# Side-chain requirements of a minibinder against a chalcone isomerase domain-containing protein

The target was a chalcone isomerase domain-containing protein from Pseudomonadaceae, possibly represented here by a single domain.

Target sequence: MPLPLRPLTLALMLTMSCASTADAALELRNQHLFRYLLVDVYTAELYSTPDTPLAQALASEQPLRLTLRYHRNIDRDDLTKAALTTLERQHGSEQVEQWQDELTALHEAFRDVSAGDTYSLDRRPDGSLELYYNDSLAYRSDTPGLATLYLGIWLDEDGLSEGLRSALLK

Starting minibinder, 76 residues: QHMSEEEIREKIDEIKESLSQLRELTRDAKEEYERLKESGDYEAAEKALKEFIIKFFNAVKALVDYIIELLEKLLQ

The predicted pose of the binder on its target:
Amino acid sequence: MPLPLRPLTLALMLTMSCASTADAALELRNQHLFRYLLVDVYTAELYSTPDTPLAQALASEQPLRLTLRYHRNIDRDDLTKAALTTLERQHGSEQVEQWQDELTALHEAFRDVSAGDTYSLDRRPDGSLELYYNDSLAYRSDTPGLATLYLGIWLDEDGLSEGLRSALLK
Amino acid sequence: QHMSEEEIREKIDEIKESLSQLRELTRDAKEEYERLKESGDYEAAEKALKEFIIKFFNAVKALVDYIIELLEKLLQ
Repeated sequence: MPLPLRPLTLALMLTMSCASTADAALELRNQHLFRYLLVDVYTAELYSTPDTPLAQALASEQPLRLTLRYHRNIDRDDLTKAALTTLERQHGSEQVEQWQDELTALHEAFRDVSAGDTYSLDRRPDGSLELYYNDSLAYRSDTPGLATLYLGIWLDEDGLSEGLRSALLK
Repeated sequence: QHMSEEEIREKIDEIKESLSQLRELTRDAKEEYERLKESGDYEAAEKALKEFIIKFFNAVKALVDYIIELLEKLLQ
């Protein structure tokens, strides 16, 4: 049995295996109905990499998707105001101002939502942020850290709602 | 029509969350009002206060209606 051919064959197969696993589908981890002042606003759904504990996915900056399925009409200005108010509480106005260009471009892609509409925020394997409106790509940014910053509105301390954060991270 | 102890606790938690949200809304509205006054934008400050008052009483009405509905279910 020729020993030299076996190591080469194994290395080739390992190379092909690595190339085939780059974009594994995400799976639903948790979902929760978000209410504000007793009004149903949206159902939030958090997706992460299969076979990876959610805590590890969060700690190691792995791919995440947050989908918001709205139950009522909301103006885009209210969506963007809630986001900026939360970010300013989390980070302070000076730090949020450093993100002003990126946040402005992202928020320009927001539209008024009607009941039944969805927005999805994807942190891609390369760290980029993608925004989907009703499953159509509405915005993409390669700016490092933007996806993690924005998802922090729902997933970090002092965010939009501790009750929602706790339910999504359980 | 009978509610379990767990269902009752869940409704109470929703009421507590709504009260926490109302407290936060009030704090944010006070801060916005004071910021606008300090910047000299008195017309915007008064508008923000009026909008807050309307939101506040709408939220209080929703809370009272929710509590009444819960009490009515408990009496069945």

The site combined a strand and loop, Phe34 to Leu38, with a helical surface bearing Thr85 and Arg89 and a largely polar stretch from Asp158 to Gly163. The binder faced it with two helices. All structures and outcomes were model predictions, which experiments might not reproduce. Each variant introduced replacements into the best design so far and was compared with it.

## The polar and hydrophobic faces

The first variant changed glutamate 14 to isoleucine, glutamate 17 to arginine and glutamate 32 to aspartate, and ranked worse. On the binder's first helix, position 14 lost its salt bridge with target Arg35 and position 17 its hydrogen bond to target Ser161, while Asp32 only grazed target Lys81. Removing negative charge near Arg35 plausibly contributed, although no replacement was isolated.

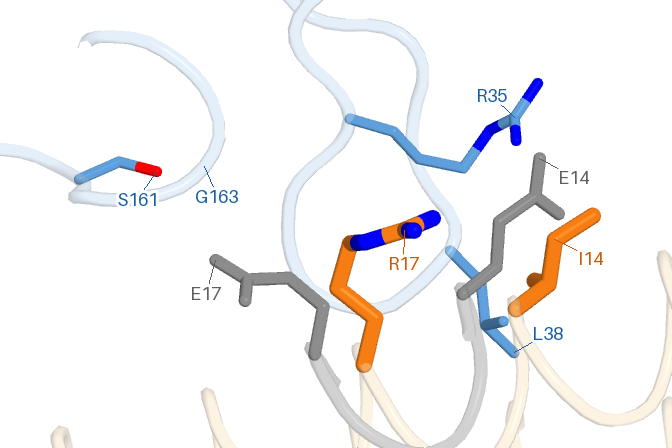
Glutamate 14 to isoleucine and glutamate 17 to arginine (old side chains gray, new orange), with target Arg35, Leu38, Ser161 and Gly163 in blue. Here and below, any dashes link polar atoms that lie close in one sampled model; the description keeps to bonds found in a majority of the models.

Changing leucine 22 to tyrosine, glutamate 24 to aspartate and alanine 62 to tryptophan reduced predicted binding. Binder Tyr22 still lay against target Leu37, but the shorter Asp24 lost the salt bridge to target Arg89. On the second helix, Trp62 lacked even alanine's marginal contact with target Leu37 and Leu38, so the added bulk gained nothing visible.

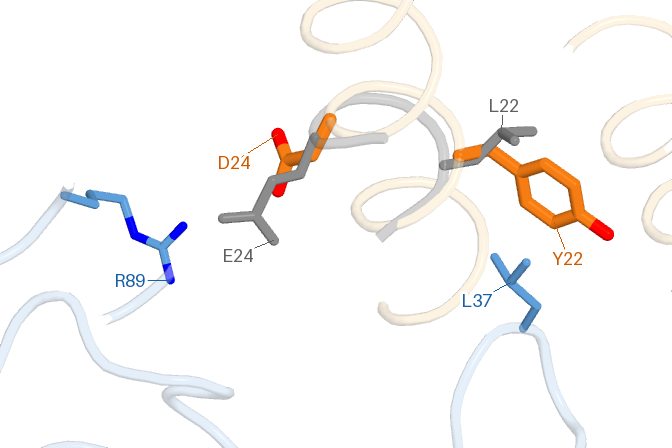
Leucine 22 to tyrosine and glutamate 24 to aspartate, with target Leu37 and Arg89.

A variant combining glutamate 14 to aspartate, glutamate 31 to arginine and binder arginine 35 to lysine ranked better and was carried forward. Asp14 kept the salt bridge with target Arg35, while the other two positions made no stable contact before or after. Elsewhere, binder Asp28 gained contact with target Thr85 and a salt bridge to Arg89, and binder Glu32 paired with target Lys81. The first helix may therefore have settled more favorably as a whole.

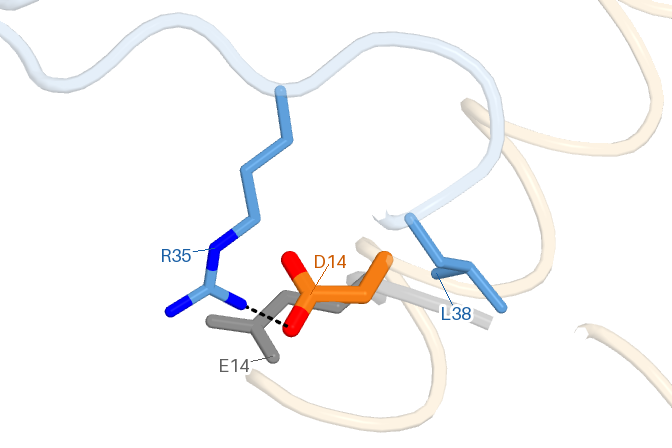
Glutamate 14 to aspartate, with target Arg35 and Leu38.

Changing glutamate 17 to glutamine, aspartate 28 to glutamine and tyrosine 66 to tryptophan was computed to be strongly unfavorable. Trp66 retained contact with target Leu38 and added Arg35, but Gln17 lost the hydrogen bond to target Ser161, and Gln28 left target Thr85 and Arg89. The salt bridges of binder Glu24 and Glu32 also disappeared, suggesting a general loosening of the first helix.

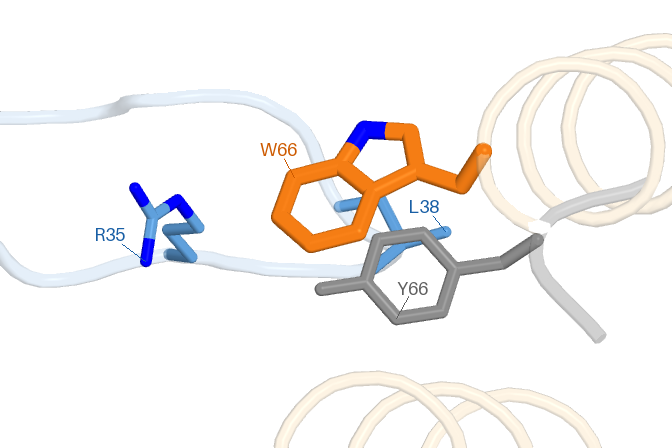
Tyrosine 66 to tryptophan, with target Arg35 and Leu38.

## The binder's amino terminus and the surface around target Leu37 and Leu38

The replacement of methionine 3 to leucine left predicted binding essentially unchanged and was not retained. Neither side chain at this loop position engaged the target steadily.

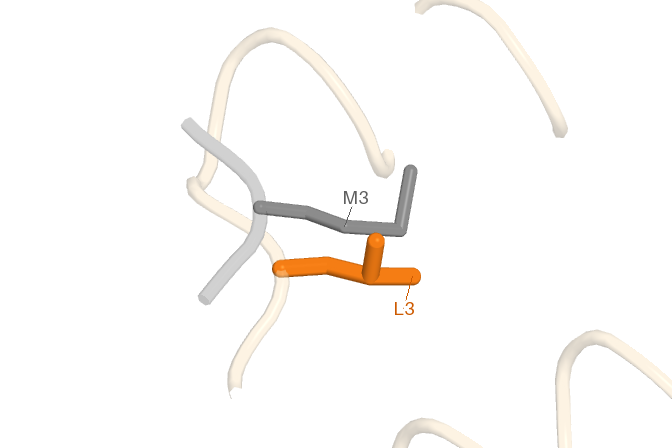
Methionine 3 to leucine, with no target residue near enough to draw.

The combination of alanine 59 to phenylalanine, alanine 62 to serine and leucine 63 to isoleucine was inferior by the score. On the second helix, positions 59 and 63 still rested against target Leu37 and Leu38, respectively, and position 62 remained marginal. Binder Ser18 even gained contact with Leu37, so the contacts did not explain the decline.

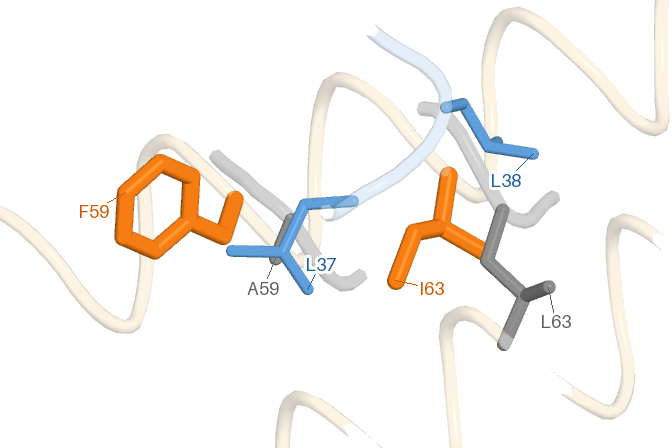
Alanine 59 to phenylalanine and leucine 63 to isoleucine, with target Leu37 and Leu38.

With serine 18 to methionine, leucine 25 to isoleucine and aspartate 28 to asparagine, the design ranked worse. Met18 reached target Leu37 as well as Leu38, and Ile25 firmed up a marginal contact with Leu37. However, neutral Asn28 lost both target Thr85 and the salt bridge to Arg89, and binder Glu32 parted from target Lys81. The extra hydrophobic contact apparently did not offset the lost charge pairs.

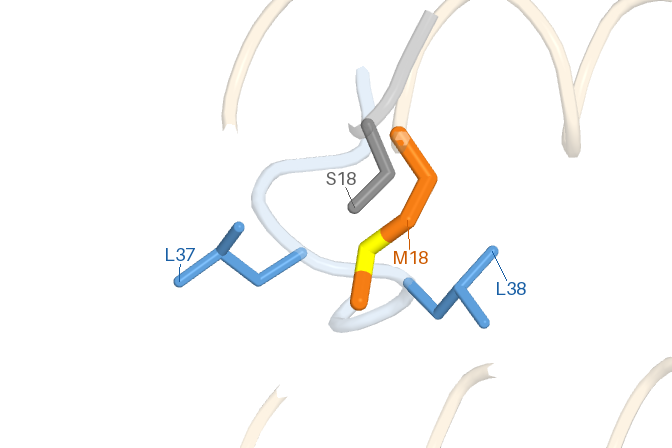
Serine 18 to methionine, with target Leu37 and Leu38.

Changing leucine 63 to alanine gave about the same rank, and leucine was kept. Alanine only brushed target Leu38, against which leucine had packed, implying that this particular contact contributed little.

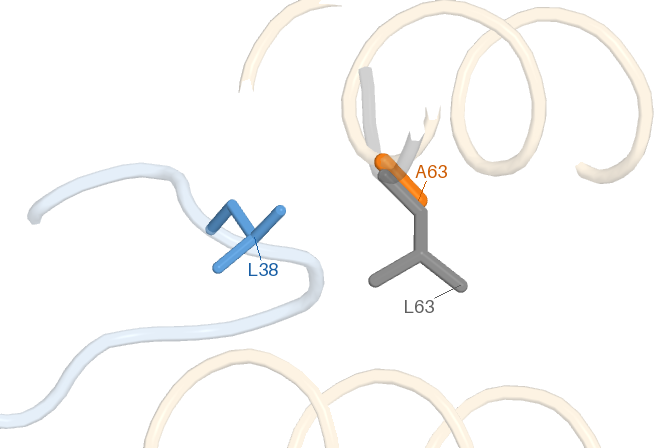
Leucine 63 to alanine, with target Leu38.

## The first helix, from the target strand to Arg89

Predicted binding for the variant with aspartate 14 to glutamate, glutamate 17 to glutamine and glutamine 21 to asparagine was greatly reduced. The binder could not be placed reliably, leaving its new contacts unknown. Binder Gln21 had hydrogen-bonded to the backbone of target Arg35 and Leu37 while lying against Tyr36. Asparagine, one methylene shorter, may not have reached that backbone, although the changes facing target Arg35 and Ser161 could also have contributed.

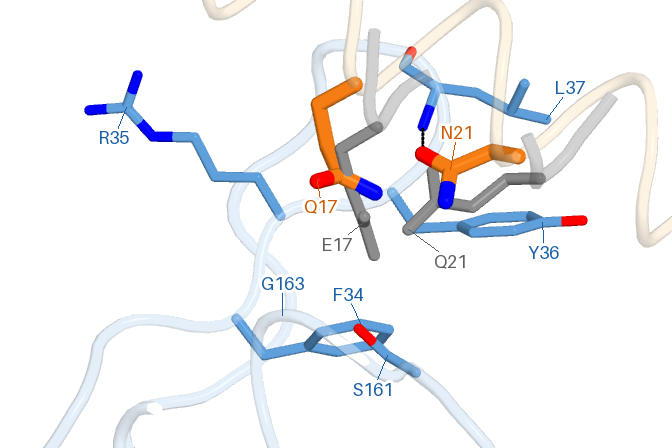
Glutamine 21 to asparagine and glutamate 17 to glutamine, with target Phe34 to Leu37, Ser161 and Gly163.

Changing glutamate 24 to asparagine alone improved predicted binding, giving a new best design so far. Asn24 packed against target Arg89 in place of the salt bridge. Binder Arg27 now also met Arg89 and paired with target Asp158, and binder Glu17 gained a hydrogen bond to the backbone of target Gly163, although binder Glu32 lost target Lys81. A small neutral amide seemingly let its neighbors engage better.

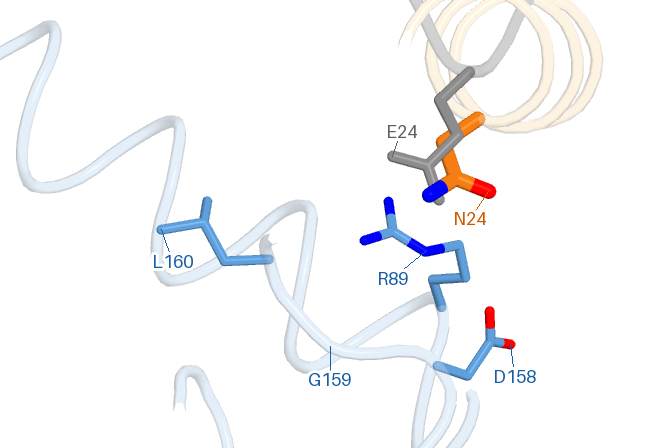
Glutamate 24 to asparagine, with target Arg89, Asp158, Gly159 and Leu160.

A variant carrying aspartate 14 to tyrosine, leucine 22 to aspartate and leucine 25 to tyrosine ranked far worse. No dependable model of the complex emerged. Possible causes were removal of the acid paired with target Arg35, a charge beside hydrophobic target Leu37, and added bulk where binder Leu25 had grazed target Tyr36.

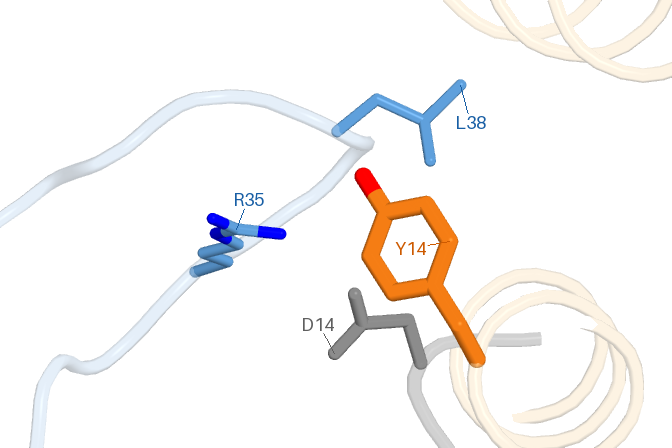
Aspartate 14 to tyrosine, with target Arg35 and Leu38.

Together, serine 18 to alanine, glutamine 21 to phenylalanine and arginine 27 to histidine were far inferior by the score. Ala18 stayed against target Leu38. Phe21 touched target Phe34, Tyr36, Leu37 and Ser161, but its ring could not form glutamine's hydrogen bonds. His27 lost target Asp158 and Arg89, binder Asn24 and Asp28 ceased packing against Arg89, and binder Glu17 released target Gly163. Broader aromatic contact appeared a poor substitute for this polar network.

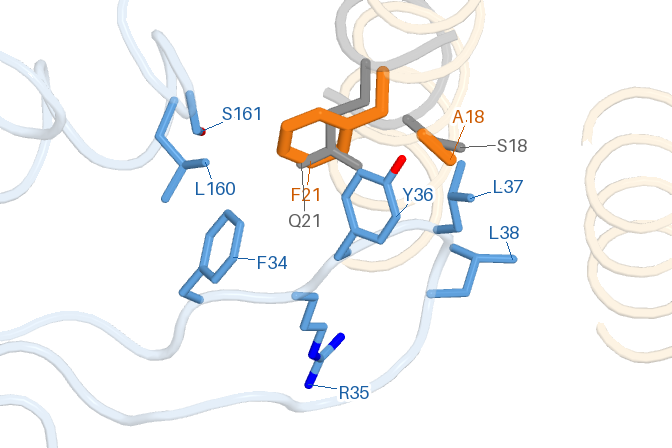
Glutamine 21 to phenylalanine and serine 18 to alanine, with target Phe34 to Leu38, Leu160 and Ser161.

Changing glutamine 21 to tyrosine, asparagine 24 to glutamine and tyrosine 66 to methionine sharply reduced predicted binding. The binder's placement became uncertain. Loss of Gln21's bonds to the target backbone was again a plausible cause, but could not be separated from the changes facing target Arg89 and Leu38.

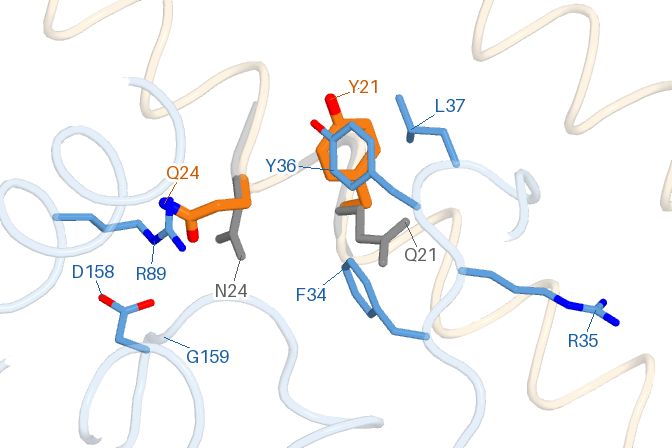
Glutamine 21 to tyrosine and asparagine 24 to glutamine, superimposed on the earlier design's pose, with target Phe34 to Leu37, Arg89, Asp158 and Gly159.

## Positions facing target Leu37, Leu38 and Gly163

The variant with glutamate 17 to aspartate, leucine 22 to isoleucine and phenylalanine 52 to tyrosine was superior by the score and was adopted. Asp17 gave up the hydrogen bonds to target Ser161 and Gly163, Ile22 kept only a faint contact with target Leu37, and position 52 still had no steady target partner. These contacts offered no explanation for the gain.

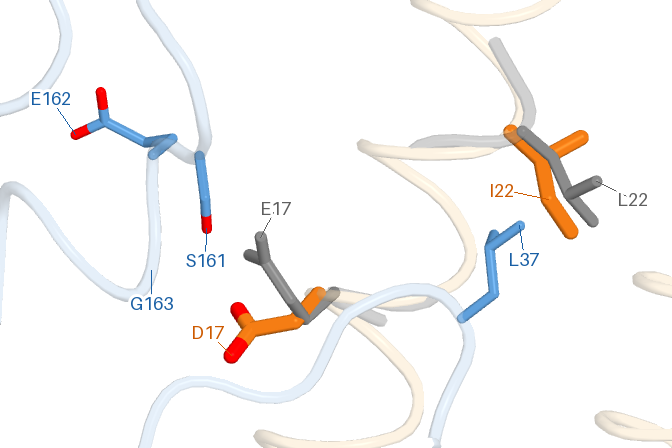
Glutamate 17 to aspartate and leucine 22 to isoleucine, with target Leu37, Ser161, Glu162 and Gly163.

Changing isoleucine 22 to leucine, lysine 55 to threonine and alanine 59 to glycine was computed to be roughly neutral and was not carried forward. Contact with target Leu37 returned at binder position 22, appeared faintly at 55 and faded at 59, shifts that may have cancelled out.

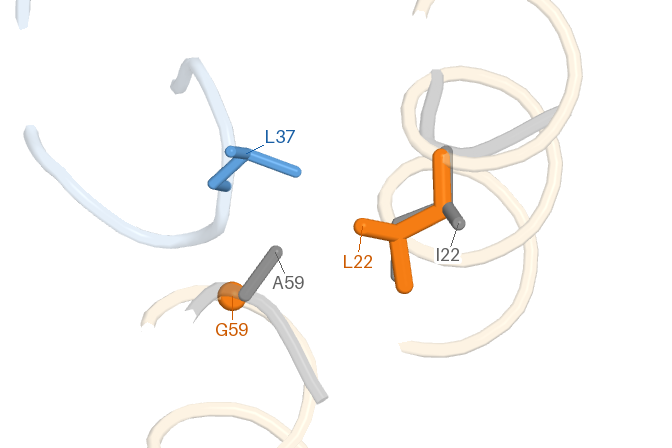
Isoleucine 22 to leucine and alanine 59 to glycine, with target Leu37.

With aspartate 17 to asparagine, serine 18 to lysine and aspartate 28 to proline, the design ranked far worse. No reliable arrangement was predicted. Position 17 had only skimmed target Gly163, but Lys18 brought a long charged chain toward target Leu38, and Pro28 removed the acid paired with target Arg89 and may have distorted the helix.

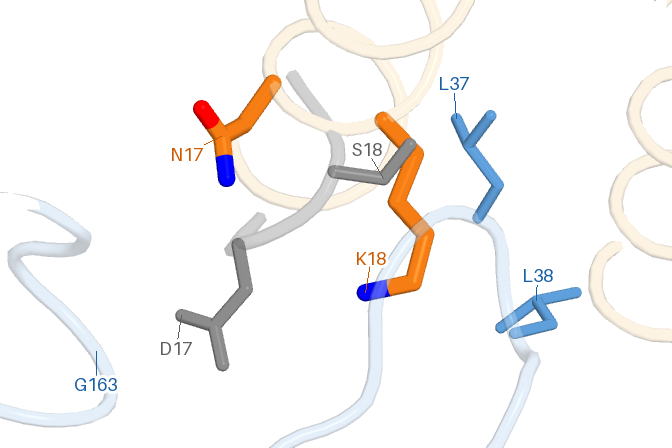
Serine 18 to lysine and aspartate 17 to asparagine, with target Leu37, Leu38 and Gly163.

## The interface as a whole

The best design came from the fourteenth variant and ranked far better than the start, with a confidently predicted interface. Its accumulated replacements gave it Asp14, Asp17, Ile22, Asn24, Arg31, Lys35 and Tyr52.

Final sequence: QHMSEEEIREKIDDIKDSLSQIRNLTRDAKREYEKLKESGDYEAAEKALKEYIIKFFNAVKALVDYIIELLEKLLQ

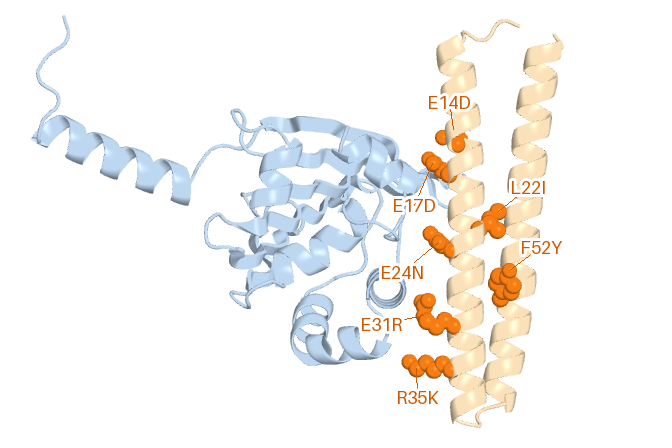
The final complex, with the target pale blue, the binder pale orange and side chains differing from the start as orange spheres.

The predictions favored a polar first helix: Asp14 paired with target Arg35, Gln21 bonded to the backbone of target Arg35 and Leu37, and Arg27 paired with target Asp158. Around target Arg89, they favored acidic Asp28 and neutral Asn24, the only improvement isolated by a single replacement, with binder Arg31 alongside. Target Leu37 and Leu38 were covered by small binder residues at 18 and 59, by Leu63, where alanine also sufficed, and by Tyr66, which additionally hydrogen-bonded to target Arg35.

The predictions disfavored every variant that replaced binder Gln21 or Asp28, removed the acid at 14, or put bulkier side chains around the two target leucines. Although those replacements always came in groups, the pattern favored preserving backbone hydrogen bonds and selected charge pairs over enlarging the hydrophobic contact.